The starting design is an antibody Fv directed at an orphan protein, represented here by a sequence that may be a single domain.

Target: MNTHESAELMLETGLFYTATTLARTFRESPEKGQRVIKNILANARYTVLVDHSPVKKYKVTAIDGRTMTIDQLQRKAILIKRPCFIGAQQV

Starting Fv: VH: QVQLVQSGAEVKKPGSSVKVSCKASGYIFTYYDINWVRQAPGQGLEWMGWIDISDGSTYYNPKFKGRVTITADKSTSTAYMELSSLRSEDTAVYYCARKEDRIGMDYWGQGTTVTVSS VL: DIVMTQSPDSLAVSLGERATINCRSSQSLDEDDGPNSIEWYQQKPGQPPKLLIYKTSIRYSGVPDRFSGSGSGTDFTLTISSLQAEDVAVYYCFHDYDDTGTFGGGTKVEIK

The predicted pose of the binder on its target:
């Protein structure tokens, strides 16, 4: 569990996390979860929404401006690939 | 408008304790953390600890372990810092500061001068 | 434990000239847990500190454009592009990485 890996998971799930729930997802200690959350909050590459009820929890909505994970973007790029008779590729 | 108003100056003897208050207004108290920072005369800033007002969790600088207690009263929107077993080197200005998690310590109290002398 | 070391301890700069303040963390924060980010605070005599920069490079609301922050890894810089009389202060870097906060030792900026 590192900061970037955790932020990518948070972006993918679109869920709100506490330090404890994030740590549980990675089967790590709550202390590690708190450190990762602090790193995410401190770095401008991560866009974070905060919900305060009933306890403070965080959602990653973008990483370096993108709102989808790299895997999601790659999947979309494959689906957008257009067949074309001029320049068509053989499978 | 956001304000943090601290209790008045204190003169204490070595071995005693001091409790500094920090009354917050102009924002939802439970949405932010309160940090405590001190500054000895002619010296730099020293972080003492903080409290997450929403769940009451506290975090302390290990340098002060066992001597600092940070508390809050949600009903009065007031945070407290108590420093025990005072020494002459604890003479300093003590600040409270509100922290927004995505920003930093954006609003500070006016400071409380604590003088420890025999 | 992370120690933040500022340099220089004091700096004299002519009005309108560039002031550069450095802050270095004692350990790489890139080890296992991700990126390093810091805050910068300004303190004038008899006043509490004021937040200038957060997340290494983002100016806090109301902070003039002449203040900028940069850095990565262990090395961070606060720059005042054109020093003005009201910028005479002590400047502190701060990092809050692991639920513990650490200030640098401070850099006093004066008019030459």
């Amino acid at each position: 569990m590192n900061t970037h890996e955790s932020a990518e998971l948070m972006l993918e799930t679109g869920l709100f996390y506490t330090a404890t729930t994030l740590a549980r997802t990675f089967r790590e200690s709550p202390e590690k979860g708190q450190r990762v959350i602090k790193n995410i909050l401190a770095n401008a590459r991560y866009t974070v929404l905060v919900d305060h009820s009933p306890v403070k929890k965080y959602k990653v909505t973008a990483i370096d401006g993108r709102t989808m994970t790299i895997d999601q973007l790659q999947r979309k790029a494959i689906l957008i690939k257009r067949p074309c008779f001029i320049g068509a590729q053989q499978v | 408008q956001v304000q943090l108003v601290q209790s008045g100056a204190e003169v204490k003897k070595p071995g005693s304790s001091v409790k500094v208050s920090c009354k917050a207004s102009g924002y939802i108290f439970t949405y932010y953390d309160i940090n405590w920072v001190r500054q000895a005369p002619g010296q730099g800033l020293e972080w003492m600890g903080w409290i997450d007002i929403s769940d009451g969790s506290t975090y302390y600088n290990p340098k002060f372990k066992g001597r600092v207690t940070i508390t809050a009263d949600k009903s009065t929107s007031t945070a407290y810092m108590e420093l025990s077993s005072l020494r002459s080197e604890d003479t300093a200005v003590y600040y409270c500061a509100r922290k927004e998690d995505r920003i930093g310590m954006d609003y500070w109290g006016q400071g409380t001068t604590v003088t420890v002398s025999s | 434990d992370i120690v933040m070391t500022q340099s220089p301890d004091s700096l004299a700069v002519s009005l309108g000239e560039r002031a550069t303040i450095n802050c270095r963390s004692s350990q790489s924060l890139d080890e296992d847990d991700g990126p390093n980010s810091i805050e910068w605070y300004q303190q004038k005599p008899g006043q509490p500190p004021k937040l200038l920069i957060y997340k290494t490079s983002i100016r806090y609301s109301g902070v003039p454009d002449r203040f900028s922050g940069s850095g990565s890894g262990t090395d961070f810089t606060l720059t005042i592009s054109s020093l003005q009389a009201e910028d005479v202060a002590v400047y502190y870097c701060f990092h809050d990485y692991d639920d513990t906060g650490t200030f640098g030792g401070g850099t006093k900026v004066e008019i030459k």

All structures and outcomes described here are computed, and none has been measured. Numbering is sequential along each chain rather than by an antibody scheme. Residues marked VH or VL are the binder's, and unmarked residues are the target's.

The Fv sits against a lysine- and arginine-rich surface. Its VL loops follow the helix running from Gln34 to Ala42, with VL Asp33 paired to Arg35 and VL Asp96 to Lys38. The third VH loop reaches Leu41 and the strand residues Val48, Val50 and Tyr58, while VH Asp33 and VH Asp101 pair with Lys56. Each trial modifies the best design so far, called the baseline.

The first trial is VH p.Tyr31Arg / VL p.Asp33Leu. The tyrosine rests on His52, and the aspartate forms salt bridges with Lys32 and Arg35. If these replacements are introduced, binding is predicted to weaken. No reliable pose emerges. Leucine cannot pair with basic residues, a plausible cost, although the arginine may also contribute.

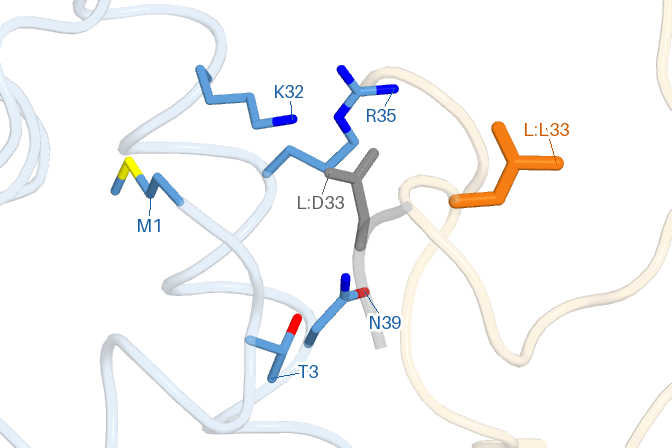
VL p.Asp33Leu overlaid on the baseline pose near Lys32, Arg35 and Asn39, with the old side chain gray, the new one orange and target residues blue. Each close-up shows one of several predicted models, with close polar atoms joined by dashes; only those that persist from model to model count as bonds in the text.

VH p.Tyr59Val / VL p.Asp32Gln alters residues that only graze Gln34 and Asn2, respectively. Modeling suggests that the binder retains its affinity. The new side chains are equally peripheral, which may explain the tolerance. A salt bridge appears between VH Asp52 and Lys56, but the baseline stands.

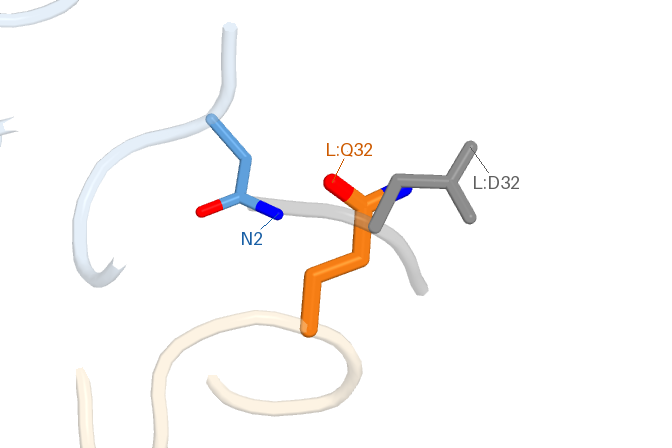
VL p.Asp32Gln beside Asn2, with the old binder overlaid on the new pose.

In VH p.Arg102Val / VL p.Pro35Phe, the arginine being replaced hydrogen-bonds to the Val48 backbone and lies against Val50, while the proline brushes Asn39 and Asn43. Predicted affinity stands below that of the baseline, and the placement becomes uncertain. Introducing a branched side chain or removing a proline could each reshape a binding loop.

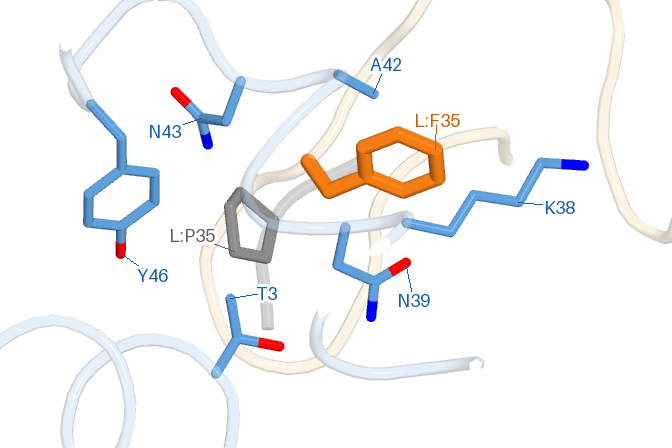
VL p.Pro35Phe near Asn39, Ala42 and Asn43.

Next comes VH p.Asp101Tyr / VL p.Lys55Tyr. The aspartate lies against Leu41, pairs with Lys56 and hydrogen-bonds to Tyr58, and the lysine lies along Ala42, Asn43 and Ala44. The variant's computed affinity sinks far below the baseline, with no dependable pose. Tyrosine removes the charge that complements Lys56, and the rings may crowd either site.

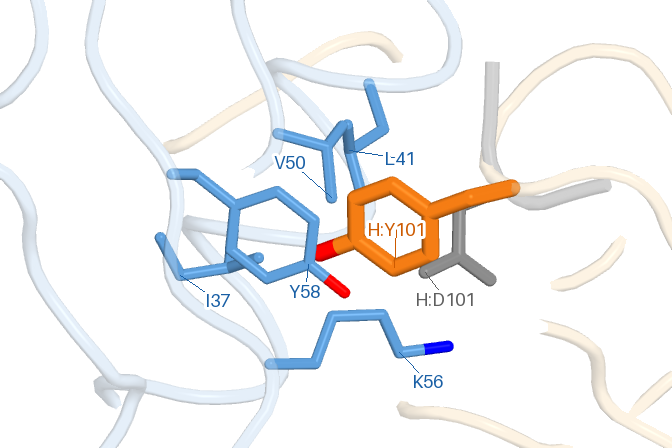
VH p.Asp101Tyr overlaid on the baseline pose among Leu41, Lys56 and Tyr58.

VL p.Lys55Ile / p.Tyr97Thr changes the same lysine and a tyrosine that rests on Asn39. The pair greatly reduces predicted affinity and leaves the binding mode unresolved. Shorter, branched side chains may be unable to cover the end of the helix as the originals do.

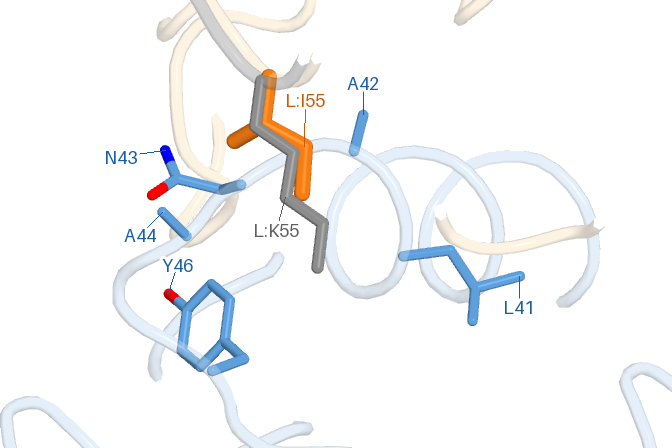
VL p.Lys55Ile overlaid on the baseline pose beside Ala42, Asn43 and Ala44.

VH p.Asp55Lys / p.Arg102Gln / VL p.Asp96Asn / p.Gly101Ser is built from the same baseline. VH Arg102 contacts Val48 and Val50, VL Asp96 pairs with Lys38, and the other two have no lasting contact. The variant is predicted to be neither stronger nor weaker, and is not kept. VH Gln102 preserves the bond to the Val48 backbone and leans on Leu41, while VL Asn96 only skims Lys38. Neither original charge therefore seems essential.

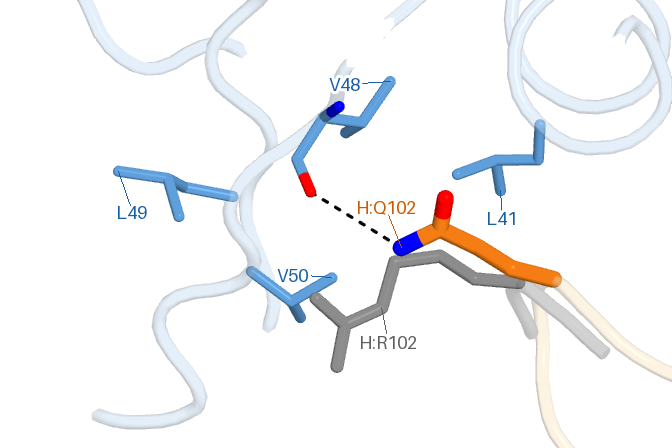
VH p.Arg102Gln near Leu41, Val48 and Val50.

The following trial is VH p.Tyr31Leu / VL p.Asp33Gly / p.Ser37Phe / p.Tyr97Pro. In order, the old residues touch His52, the basic pair Lys32 and Arg35, the Ala42 backbone, and Asn39. With these replacements, binding is expected to weaken sharply. No credible pose is found. Packing and polar interactions are disturbed together, so the loss cannot be assigned to one position.

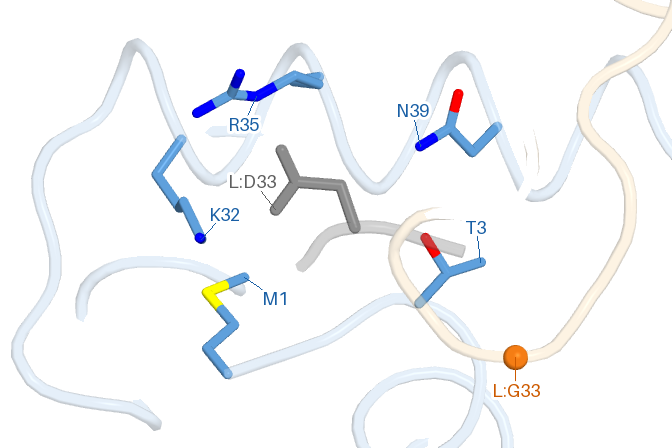
VL p.Asp33Gly overlaid on the baseline pose near Lys32, Arg35 and Asn39.

VH p.Ser57Lys / VL p.Asp96Asn combines a position lacking steady contact with the aspartate that pairs with Lys38. Modeling suggests that the binder gains affinity, and this variant becomes the baseline. VH Lys57 finds no stable partner, and VL Asn96 gives up the salt bridge for a glancing contact. The contacts do not explain the gain.

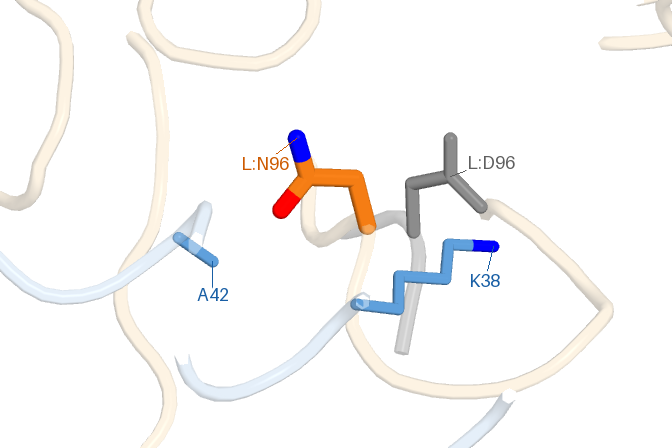
VL p.Asp96Asn beside Lys38 and Ala42.

In VH p.Asp52Leu / p.Lys99Asp, the outgoing aspartate pairs with Lys56, while the lysine has no persistent contact in this baseline. Predicted affinity stands far below the baseline, and the complex cannot be placed with confidence. A salt bridge is removed and a charge reversed, but without a pose the cause remains open.

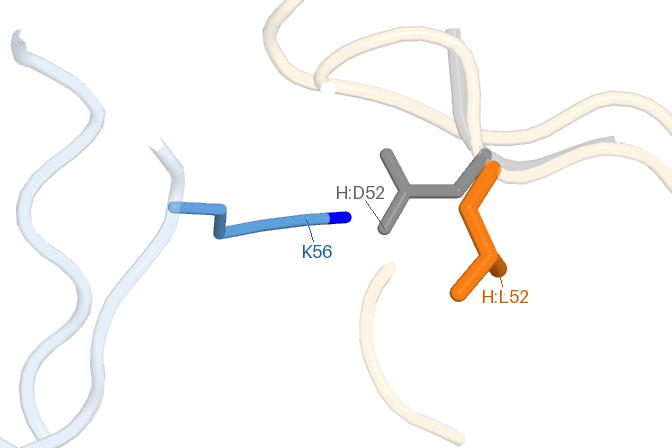
VH p.Asp52Leu overlaid on the baseline pose beside Lys56.

VH p.Arg102Gln / VL p.Glu31Gly replaces the arginine lying on Val48 and Val50, along with a glutamate that has no steady partner. The variant's modeled affinity stays about level, and the baseline is unchanged. VH Gln102 again reaches Leu41 and the Val48 backbone. A new salt bridge from VL Asp99 to Lys38 may offset the loss of the one from VH Asp33 to Lys56 and of some packing by VH Asp101.

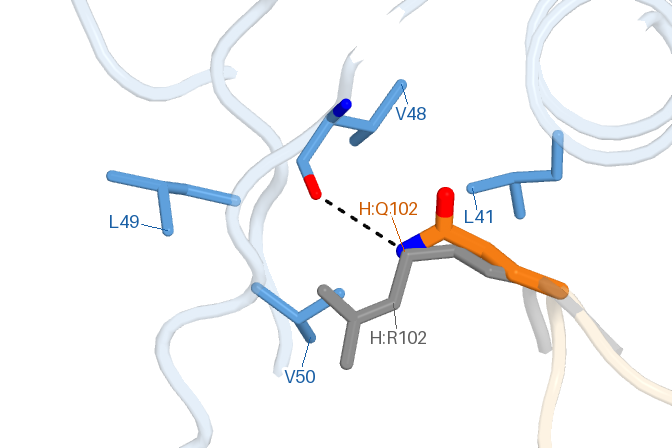
VH p.Arg102Gln against Leu41, Val48 and Val50.

VH p.Asp52Leu / p.Lys99Asp / p.Arg102Gln / VL p.Thr100Pro brings earlier replacements together with a new one. VH Asp52 pairs with Lys56, VH Lys99 lacks a steady partner, VH Arg102 contacts Val48 and Val50, and VL Thr100 grazes Lys38. The combination enhances predicted affinity and becomes the baseline. The pose shifts, with VH Asp99 pairing with Lys38, VH Gln102 resting on Leu41 and VH Leu52 brushing Gln34. VL Glu31 gains a hydrogen bond to Thr3, and VL Asp33 releases Lys32.

The first two replacements fared very poorly as a pair, so the glutamine, the proline or both change their effect. VL Pro100 makes no steady contact, but it may stiffen its loop in a shape that suits the new pose.

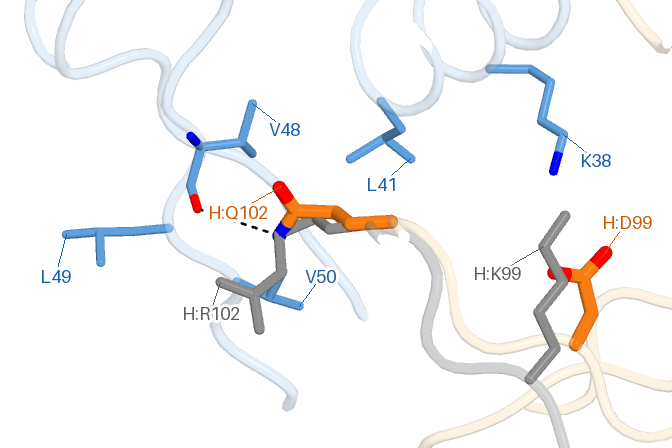
VH p.Arg102Gln / p.Lys99Asp near Lys38, Leu41 and Val48.

VH p.Tyr31Leu / VL p.Asp32Gly / p.Lys55Arg / p.Asp98Ser is built on this new baseline. The tyrosine rests on His52, the lysine covers Ala42 and Ala44, and the aspartates lightly touch Asn2 and Arg35. The variant is predicted to be much the weaker binder and has no settled pose. Arginine keeps the positive charge, but its broader tip may fit poorly, and any of the other replacements could also be responsible.

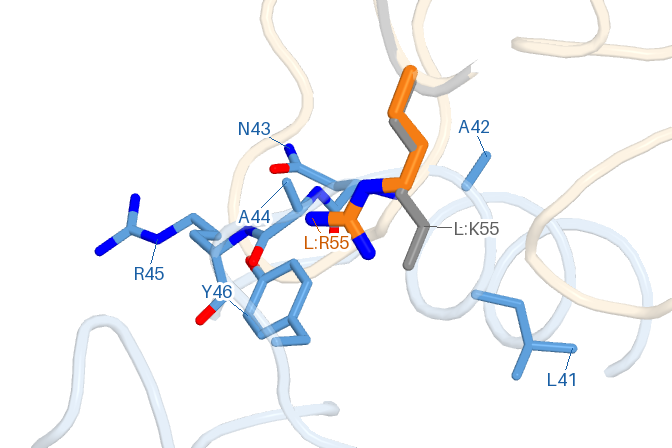
VL p.Lys55Arg overlaid on the baseline pose near Leu41, Ala42 and Ala44.

In VH p.Asp55Glu / VL p.Glu31Gly, the aspartate has no lasting contact, whereas the glutamate now hydrogen-bonds to Thr3. If both are replaced, binding is predicted to improve, and the pair is carried forward. The longer VH Glu55 reaches Val55, as does VH Ser54. VL Gly31 has no steady contact, but VL Asp32 settles against Asn2 and bonds to the Thr3 backbone. Extra reach in one loop and flexibility in the other may both help.

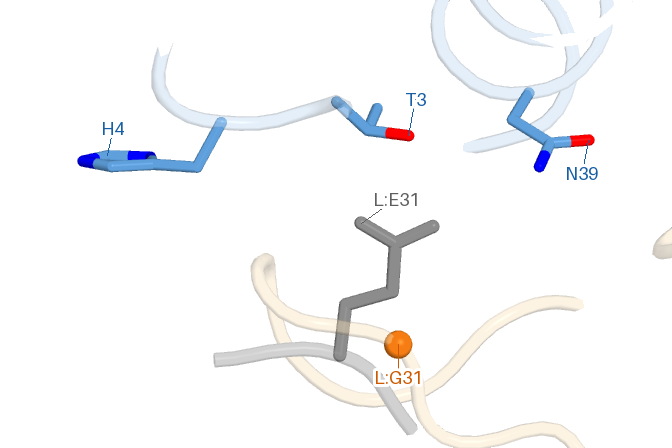
VL p.Glu31Gly near Thr3, His4 and Asn39.

VH p.Tyr31His / p.Asp33Glu alters the residues that rest on His52 and pair with Lys56. Modeling suggests that the binder loses affinity. VH His31 still meets His52, but VH Glu33 loses the salt bridge and merely grazes Lys38, and VH Ser54 no longer packs against Val55. The added methylene may carry the carboxylate out of position.

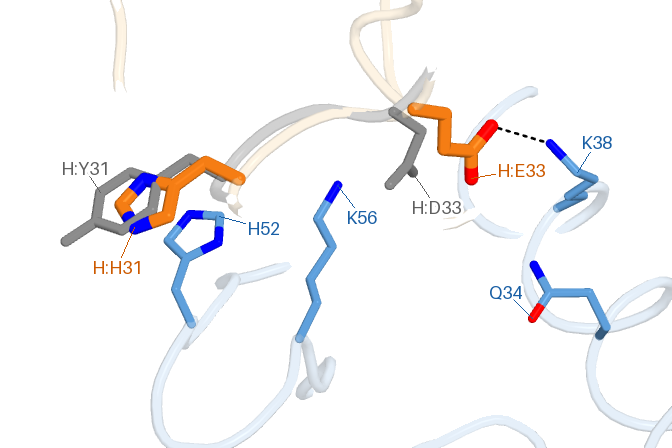
VH p.Tyr31His / p.Asp33Glu among Lys38, His52 and Lys56.

VH p.Asp99Thr / VL p.Asn36Ser replaces the partner of Lys38 and an asparagine in slight contact with Asn39 and Asn43. Computed affinity stands far below the baseline. Neither new residue holds a steady contact. Losing the salt bridge is the likelier cause in this pose, though it is not tested alone.

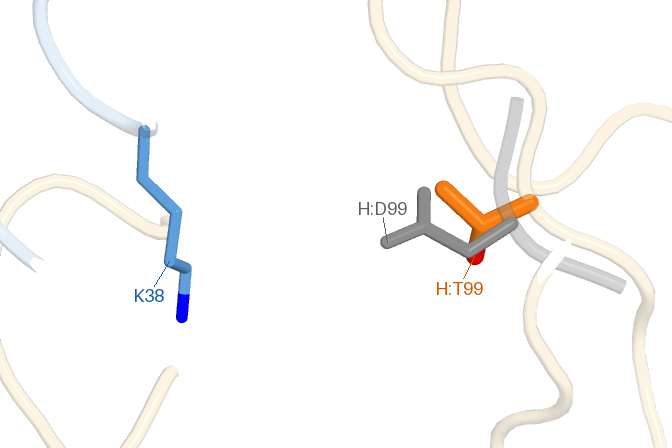
VH p.Asp99Thr beside Lys38.

VH p.Tyr31Leu / p.Tyr59Asp exchanges tyrosines that lie against His52 and Gln34. The variant's predicted affinity sinks far below the baseline, and no trustworthy pose remains. Lost aromatic packing is a reasonable explanation. VH position 59 accepted valine earlier, but it then had only a marginal contact with Gln34.

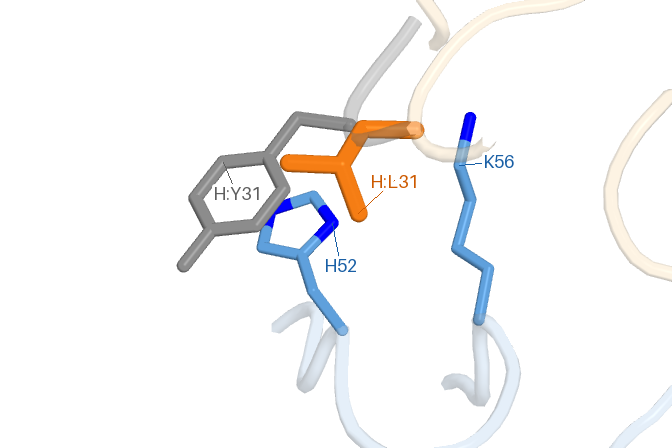
VH p.Tyr31Leu overlaid on the baseline pose near His52 and Lys56.

VH p.Tyr31Lys / p.Asp101Glu changes the tyrosine on His52 and the aspartate set among Leu41, Lys56 and Tyr58. The pair sharply reduces predicted affinity. Both new residues keep the old partners, so their own contacts do not account for the drop. VH Ser54 does lose its hold on Val55 and the Lys56 backbone, suggesting that the longer side chains displace a neighboring loop.

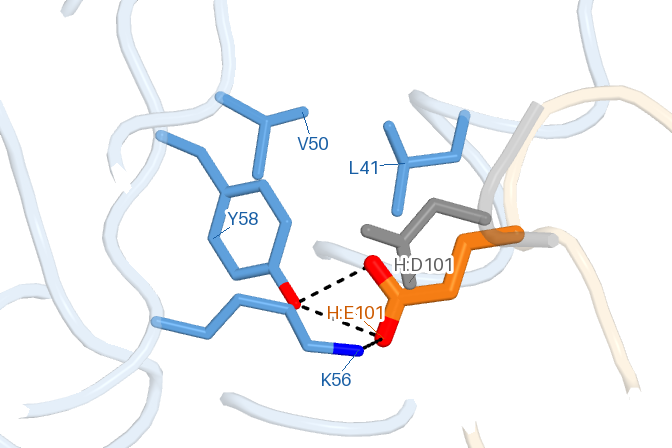
VH p.Asp101Glu among Leu41, Lys56 and Tyr58.

VH p.Trp50Tyr / p.Tyr59Leu / VL p.Pro35Gln / p.Lys55Glu spans both chains. The aromatic residues lie against Gln34, with the tryptophan also covering Lys38. The proline's backbone bonds to Asn43, and the lysine bonds to the Leu41 backbone. The variant is predicted to be by far the weaker binder, with no convincing pose. Glutamate cannot donate the lysine's hydrogen bond, and reduced aromatic packing or a looser loop may add to the loss.

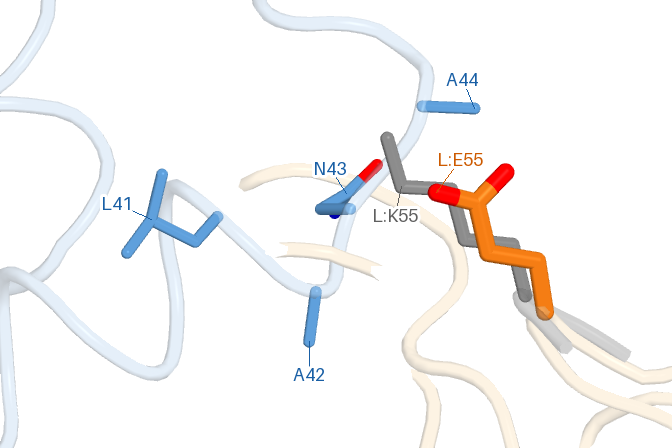
VL p.Lys55Glu near Leu41, Ala42 and Ala44.

The best design overall carries VH p.Asp52Leu / p.Asp55Glu / p.Ser57Lys / p.Lys99Asp / p.Arg102Gln / VL p.Glu31Gly / p.Asp96Asn / p.Thr100Pro. It is predicted to bind far better than the starting Fv, with moderate confidence in the modeled interface.

Final Fv: VH: QVQLVQSGAEVKKPGSSVKVSCKASGYIFTYYDINWVRQAPGQGLEWMGWILISEGKTYYNPKFKGRVTITADKSTSTAYMELSSLRSEDTAVYYCARDEDQIGMDYWGQGTTVTVSS VL: DIVMTQSPDSLAVSLGERATINCRSSQSLDGDDGPNSIEWYQQKPGQPPKLLIYKTSIRYSGVPDRFSGSGSGTDFTLTISSLQAEDVAVYYCFHNYDDPGTFGGGTKVEIK

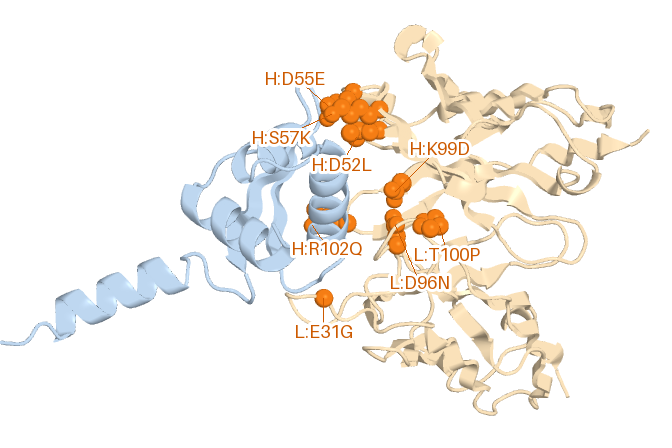
The whole final complex, with the target pale blue, the binder pale orange and the side chains that differ from the start as orange spheres.

For this target, the predictions favor well-placed carboxylates facing its basic residues. VH Asp33 and VH Asp101 pair with Lys56, VH Asp99 with Lys38, and VL Asp99 with Arg35. Length appears to matter as well as charge, since both variants with glutamate facing Lys56 fare worse. Around these pairs, the models favor aromatic packing, from VH Tyr31 on His52, VH Trp50 on Gln34 and Lys38, and VH Tyr59 on Gln34. VH Gln102 suits Leu41, and VH Ser54 and VH Glu55 meet Val55.

The region from Leu41 to Tyr46 and the target's amino terminus call for hydrogen-bonding partners, largely to backbone atoms. VL Lys55 and VL Ser37 engage the end of the helix, VL Asp32 meets Thr3 and His4, and VL Asp33 now bonds to Asn43 and Tyr46.

The predictions argue against replacing VH Tyr31, VH Asp101, VL Asp33, VL Pro35, VL Lys55 or VL Tyr97, and against removing the acid opposite Lys38 in the final pose. Every variant that did so lost predicted affinity, although each also carried other changes. Acidity alone is no guide, since the favored design sheds several carboxylates, and replacements that are costly as a pair can belong to a favorable combination when the pose shifts.